# Fitting a nanobody to a Schistosoma haematobium protein-tyrosine-phosphatase

The starting design is a nanobody whose three binding loops, the CDRs, rest on a largely helical patch of this phosphatase.

Target sequence: MDEIIPGLWLGPMPFAENISVLKRNGIMSILTLDILPLDCNVFKGFNMKFLYLRDEPSQDLLEILEDALSFIDESIKNNSNILVHCAMGVSRSASVVIAYLMRRNHLSYEEAYNIVSTKRSIL

Starting nanobody: QVQLQESGGGLVQAGGSLRLSCAASGSISNLLYVGWYRQAPGKEREQVAGIFFGGLTRYADSVKGRFTISRDNDTVYLQMNSLKPEDTAVYYCAAATPSGISPRGKPDYWGQGTQVTVSS

Co-folded model of the target and the binder:
């Protein structure tokens, strides 16, 4: 997983063995963009949000964007570092992070994409 | 804030073609989404085609293979081929900005609309 901007992390689905790494990086919030949520018993104590998103990336993205961006913004403003992830690939979670940067920093798509791609090897 | 202006509507015979334009007040690269919707008399407004940030396109099943959405820096186009009387409607351009996403992901910004009439 990679820190895209201070407090905002992008990565794959976390497992129980990743909890120590999440806590070491100050991550206390997790946004899950997937067909299934994370196991709340495994990730007890995290501030978790689940947004249902299928493998058809353009179909539902606008439906969940406001909820996703509000959760990211609230987490960062409350000094809770946040991991944004999906299960199978990085494109859906990366698209949400790109949209957040466009909102927060008043960036074009190309500018936000370049920030994210510089911090991640896989886009 | 974005302002949208449609043009290119008109009367056309069935089987014909039209090209709609949507001029945006700024760069399309600053938008999350620009799309075309239509509303026939007595019907609800429906999605026709859209371009998401990153260049992904989406089409309604009723227009796939006949309509093509494309863009310049500040203009979005809808090329409409093989037109049918059922395509008769007011066509609207709509956009979502990073700060202007409604709940349930609907565009907040709309043009005035342009009439398309397909005669049999």
């Amino acid at each position: 997983m990679d820190e895209i901007i201070p407090g905002l992390w992008l990565g794959p689905m976390p497992f129980a063995e990743n909890i120590s790494v999440l806590k070491r990086n100050g991550i206390m919030s997790i946004l899950t963009l997937d067909i299934l949520p994370l196991d709340c018993n495994v990730f007890k104590g995290f501030n978790m949000k689940f947004l249902y998103l299928r493998d058809e990336p353009s179909q539902d993205l606008l439906e969940i964007l406001e909820d996703a961006l509000s959760f990211i913004d609230e987490s960062i403003k409350n000094n809770s570092n946040i991991l944004v992830h999906c299960a199978m690939g990085v494109s859906r979670s990366a698209s949400v992070v790109i949209a957040y940067l466009m909102r927060r920093n008043h960036l074009s798509y190309e500018e936000a994409y370049n920030i994210v791609s510089t911090k991640r090897s896989i886009l | 804030q974005v302002q949208l202006q449609e043009s290119g509507g008109g009367l056309v015979q069935a089987g014909g073609s039209l090209r709609l334009s949507c001029a945006a007040s700024g760069s399309i690269s600053n938008l999350l989404y620009v799309g075309w919707y239509r509303q026939a008399p007595g019907k609800e407004r429906e999605q026709v085609a859209g371009i998401f940030f990153g260049g992904l396109t989406r089409y309604a099943d009723s227009v796939k293979g006949r309509f093509t959405i494309s863009r310049d820096n500040d203009t979005v186009y809808l090329q409409m081929n093989s037109l049918k009387p059922e395509d008769t409607a007011v066509y609207y351009c709509a956009a979502a900005t990073p700060s202007g996403i409604s709940p349930r992901g609907k565009p907040d910004y709309w043009g005035q609309g342009t009439q398309v009439t397909v005669s049999s």

Numbering is sequential along each chain. All structures and changes in binding here are computed, not measured.

In CDR1, Ser29 hydrogen-bonds to target Tyr109, backbone to backbone, and to Glu110. Leu32 lies against target Ala99 and Met102, and Tyr33 against Leu62. In CDR2, Phe52 covers target Ser58 and Leu62, Phe53 nestles among Leu61, Ser95, Ile98, Ala99 and Tyr109, and Arg58 hydrogen-bonds to the Gln59 backbone. In CDR3, Pro98 meets target Met102 and Arg103, while Ile101 meets Leu65 and Glu66.

Each step makes replacements in the template, the best binder so far.

## Step 1: S29N, N30D, L31I

Q: What would you expect from S29N, N30D and L31I in CDR1?

A: Expect weaker binding, likely. Asn29 leans on target Ser108 but loses serine's hydrogen bonds, while Asp30 and Ile31 only graze the target. Binder Phe53 also loses target Leu61, Ser95 and Ile98. These losses may matter, but no single replacement can be blamed.

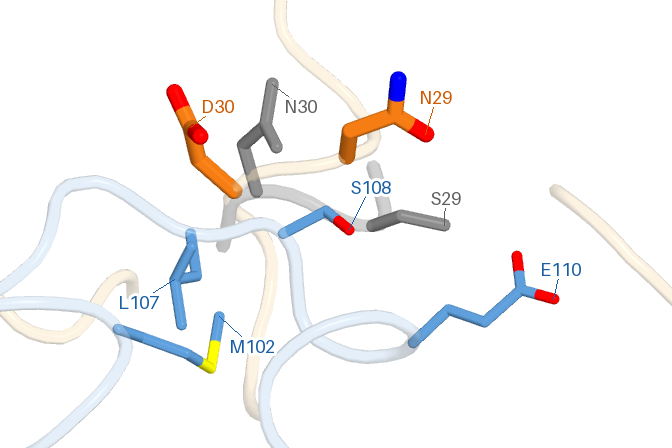
S29N and N30D beside target Met102, Leu107, Ser108 and Glu110, with old side chains gray, new ones orange and target residues blue. The close-ups each come from a single predicted structure, whose polar contacts are dashed; a bond that most other predictions lack is treated as absent in the text.

## Step 2: S99T

Q: Would S99T in CDR3 help or hurt the interaction?

A: Hurt, the prediction says. Either side chain only brushes target Arg103. Elsewhere, binder Ser29 loses its hydrogen bond to target Glu110, a possible but indirect cause.

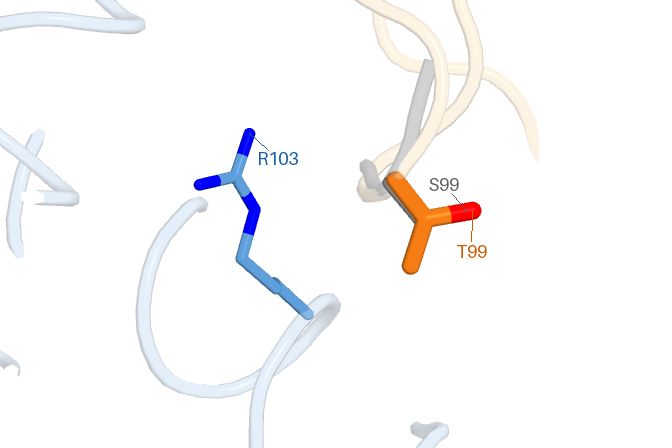
S99T beside target Arg103.

## Step 3: R58I

Q: Would R58I in CDR2 be worth keeping?

A: No, predicted binding declines. Isoleucine rests against target Pro57, Ser58 and Gln59, but its side chain cannot supply arginine's hydrogen bond. Target Leu61 also switches partners, from binder Phe53 to Phe52. Here the new packing apparently falls short of what is lost.

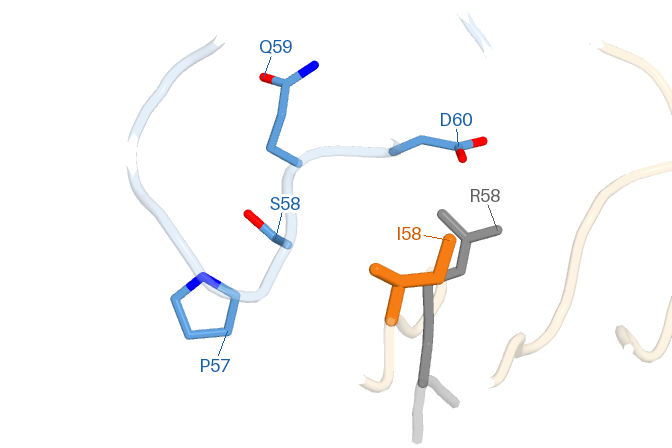
R58I with target Pro57, Ser58, Gln59 and Asp60.

## Step 4: F52L

Q: What would you expect from F52L in CDR2?

A: Expect stronger binding, probably. Phenylalanine touches target Ser58 and Leu62, whereas leucine touches Leu61 and Leu62. Trading a polar neighbour for a hydrophobic one plausibly suits this oily side chain. The variant becomes the template.

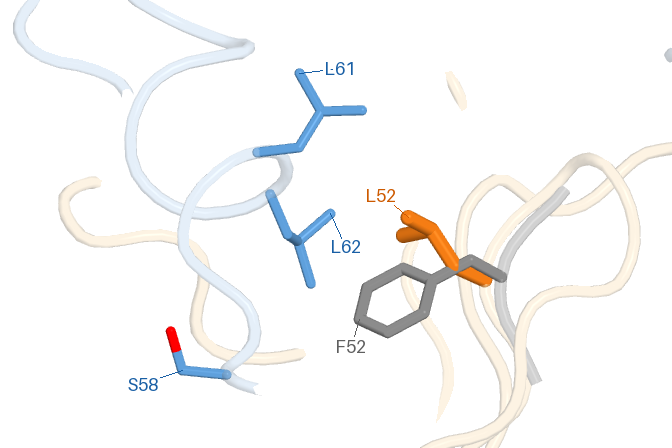
F52L with target Ser58, Leu61 and Leu62.

## Step 5: N30Y, L52M, R58I

Q: Would N30Y, L52M and R58I together help or hurt?

A: Hurt, and badly, in the prediction. In the template, Leu52 sits against target Leu61 and Leu62, and Arg58 now hydrogen-bonds to the target's Ser58 backbone. The variant has no reliable pose, so contacts cannot explain the drop.

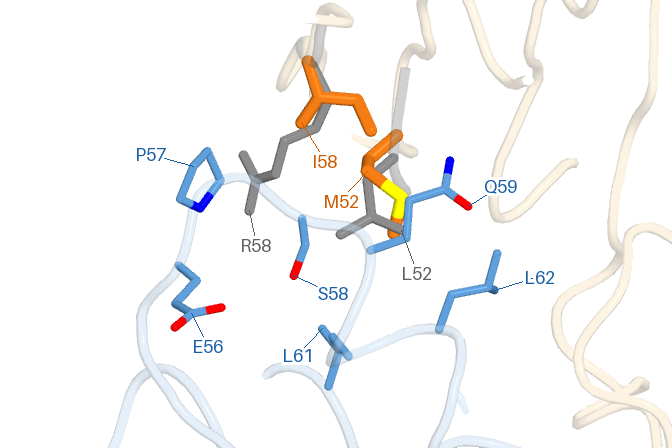
R58I and L52M laid onto the template's pose, near target Ser58, Gln59, Leu61 and Leu62.

## Step 6: S99T

Q: With Leu52 in place, would S99T be worth keeping?

A: No, modelled binding declines. Threonine adds a methyl group yet, like serine, only skims target Arg103. The contacts offer no explanation.

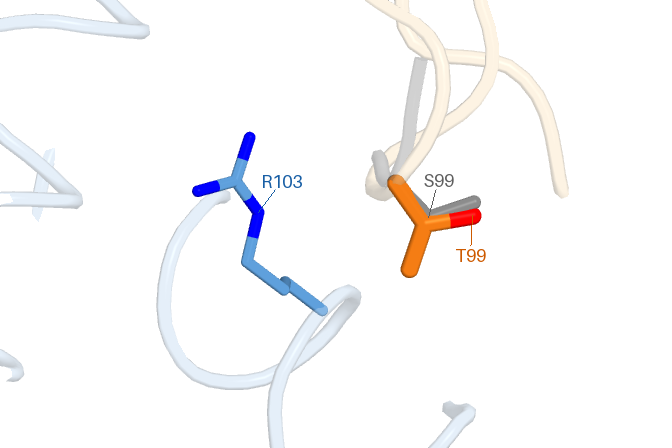
S99T next to target Arg103.

## Step 7: L52M, R58I, S99T

Q: What would you expect from combining L52M, R58I and S99T?

A: Expect much weaker binding. The variant cannot be placed with confidence. It shares L52M and R58I with step 5, including the loss of arginine's hydrogen bond, but that pair is never tested alone.

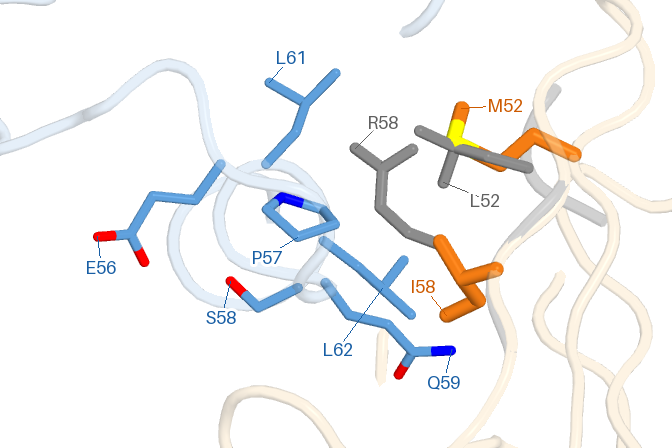
R58I and L52M overlaid on the template's pose, beside target Pro57, Ser58, Gln59 and Leu62.

## Step 8: N30Y, G54T, R58I

Q: Would N30Y, G54T and R58I help or hurt?

A: Help, by prediction. Where Asn30 only grazes the target, tyrosine's broad ring lies along target His106, Leu107 and Ser108. Thr54 lightly touches target Leu61, Ser95 and Tyr109, Ile58 trades arginine's hydrogen bond for packing against Gln59, and binder Phe53 gains target Met102.

The wider coverage may explain the gain, but the credit is shared, and N30Y and R58I both appear in earlier setbacks. All three replacements enter the template.

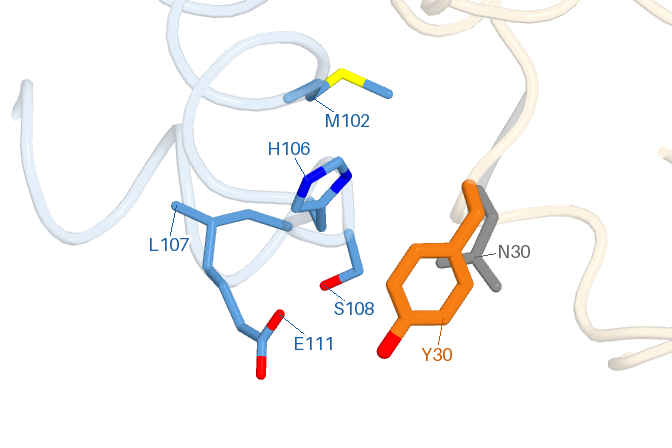
N30Y with target Met102, His106, Leu107, Ser108 and Glu111.

## Step 9: S29T

Q: Would S29T in CDR1 be worth keeping?

A: No, computed binding declines. Threonine keeps the backbone bond to target Tyr109 but loses the bond to Glu110, perhaps because branching misaligns its hydroxyl. The template's hydrogen bond from framework Gln47 to target Gln59 also disappears, as does binder Phe53's contact with target Leu65.

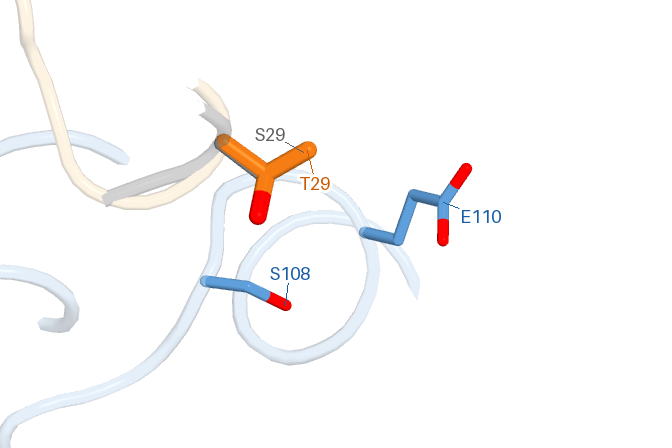
S29T beside target Ser108 and Glu110.

## Step 10: F53L, L56I, R104F

Q: What would you expect from F53L, L56I and R104F?

A: Expect far weaker binding. Phe53 fills a largely hydrophobic hollow in the target, whereas leucine retains only Tyr109. Ile56 gives up leucine's hold on target Pro57 and Ser58, Phe104 finds no lasting partner, and the binder shifts. Losing the large ring is a plausible cause, though not an isolated one.

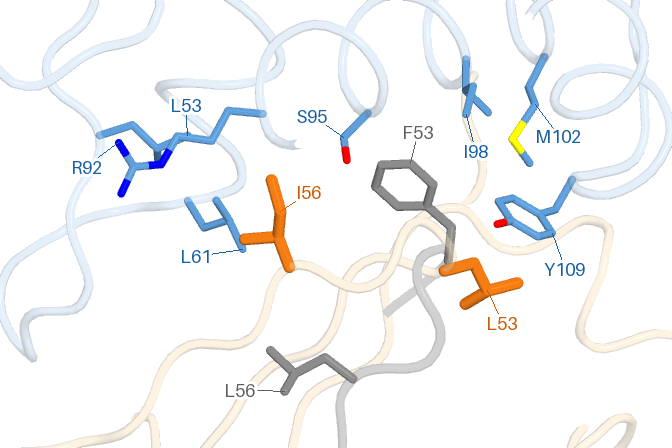
F53L and L56I with target Leu61, Ser95, Ile98, Met102 and Tyr109.

## Step 11: I101D

Q: Would I101D in CDR3 help or hurt?

A: Hurt severely, according to the prediction, which yields no dependable pose. Ile101 lies against target Leu65 and Glu66. Aspartate would probably forfeit hydrophobic contact with the leucine and be repelled by the glutamate.

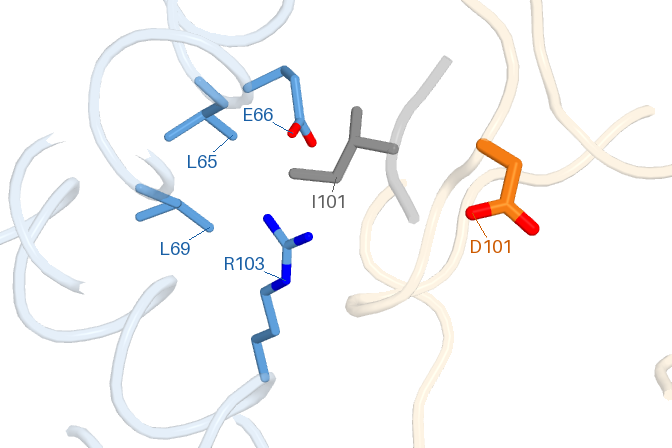
I101D laid onto the template's pose, near target Leu65, Glu66, Leu69 and Arg103.

## Step 12: L52I, T54R, I101V

Q: Would L52I, T54R and I101V be worth keeping?

A: No, predicted binding falls steeply, and the pose is uncertain. Isoleucine reshapes the side chain facing target Gln59 and Leu62, arginine adds bulk and charge near Leu61, and valine shortens the reach toward Leu65. Any of these could contribute.

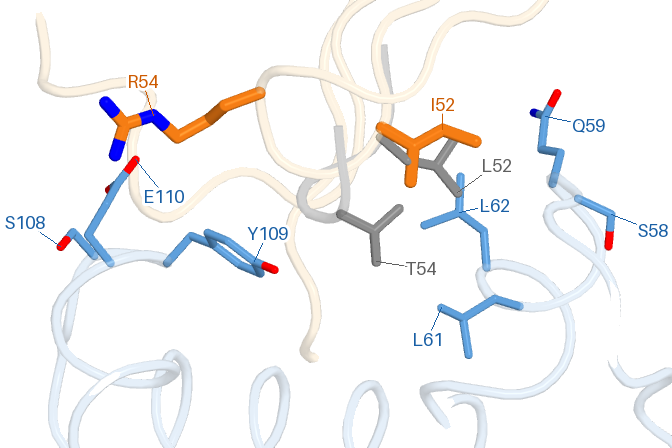
L52I and T54R overlaid on the template's pose, near target Gln59, Leu61, Leu62 and Tyr109.

## Step 13: L52M, S99T, G100A

Q: What would you expect from L52M, S99T and G100A?

A: Expect stronger binding, probably. Flexible Met52 keeps leucine's contacts with target Gln59 and Leu62 and adds Leu61, although binder Phe53 loses target Met102. Thr99 still only brushes target Arg103, and Ala100 has no stable partner, though it might stiffen CDR3.

L52M and S99T both feature in earlier declines, so the benefit seems to depend on context. All three replacements join the template.

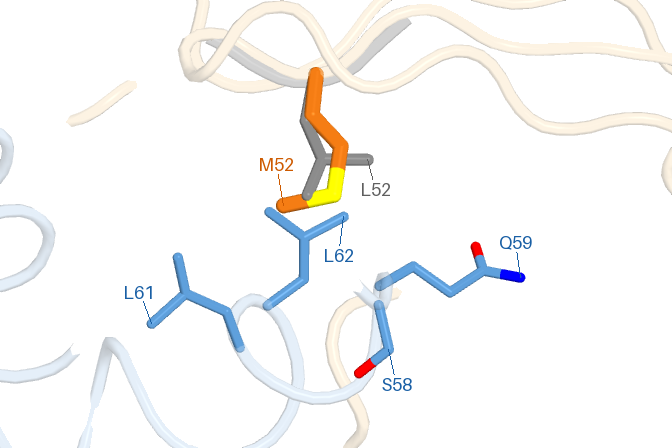
L52M with target Ser58, Gln59, Leu61 and Leu62.

## Step 14: Y30H, T54N, T99N

Q: Would Y30H, T54N and T99N help or hurt?

A: Hurt greatly, the prediction says. The smaller His30 keeps target Ser108 but loses His106 and Leu107. Asn54 gains a hydrogen bond to target Ser95, and Asn99 stays peripheral. Binder residues Met52, Phe53 and Leu56 each shed some packing, so the new bond seems poor compensation.

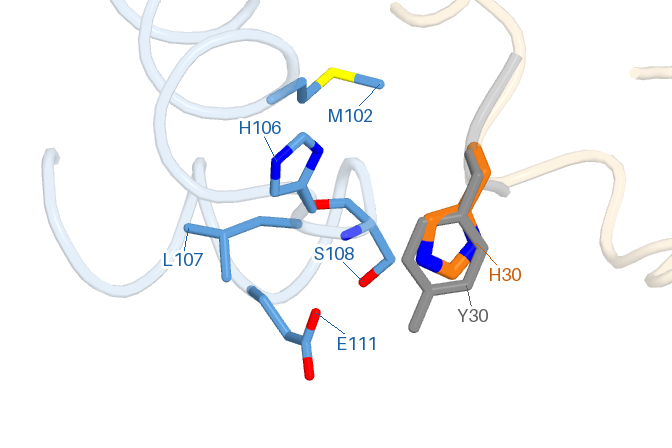
Y30H with target His106, Leu107 and Ser108.

## Step 15: Y30H, L56N, G105A

Q: Would Y30H, L56N and G105A be worth keeping?

A: No, modelled binding drops sharply. His30 hydrogen-bonds to the target's Ser108 backbone but again loses His106 and Leu107. Asn56 keeps target Pro57 but loses Ser58, Ala105 settles against Leu62 and Glu63, and the pose moves. Histidine's poorer coverage is a suspect, though it is never tested alone.

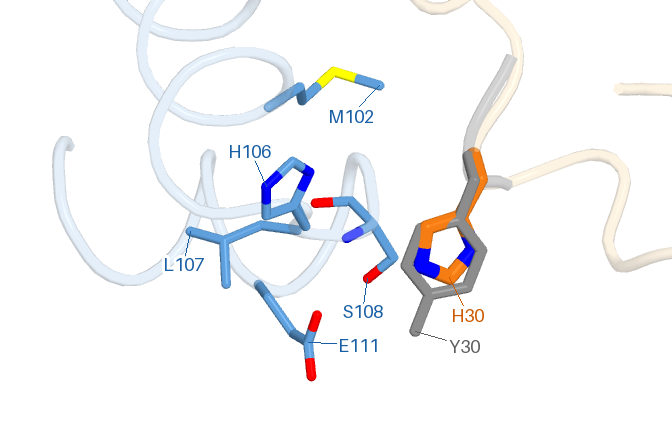
Y30H near target Met102, His106, Leu107 and Ser108.

## The resulting design

The best design comes from step 13. It carries N30Y, F52M, G54T, R58I, S99T and G100A relative to the start, and is predicted to bind far better, with a confidently modelled interface.

Final nanobody: QVQLQESGGGLVQAGGSLRLSCAASGSISYLLYVGWYRQAPGKEREQVAGIMFTGLTIYADSVKGRFTISRDNDTVYLQMNSLKPEDTAVYYCAAATPTAISPRGKPDYWGQGTQVTVSS

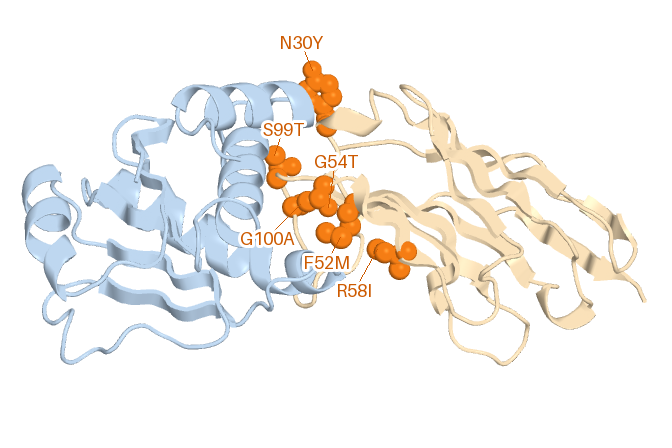
The final complex, with the target pale blue, the binder pale orange and side chains that differ from the start as orange spheres.

## What this target wants

The predictions favor broad, mostly hydrophobic packing. That means binder Phe53 in the hollow around target Ile98 and Tyr109, leucine or (in the right context) methionine at binder position 52 against target Leu61 and Leu62, and Ile101 against target Leu65. They also favor small, polar Ser29 near target Tyr109 and, within a combination, a large aromatic Tyr30 along target His106 to Ser108.

Binder Leu32, Tyr33, Gln47, Leu56, Ile58 and Pro98 complete the modelled interface. R58I and S99T are unfavorable alone and survive only alongside other replacements.

The predictions argue against a negative charge at binder position 101 and, less certainly, against smaller side chains at positions 30 and 53 or giving up established packing for a new hydrogen bond.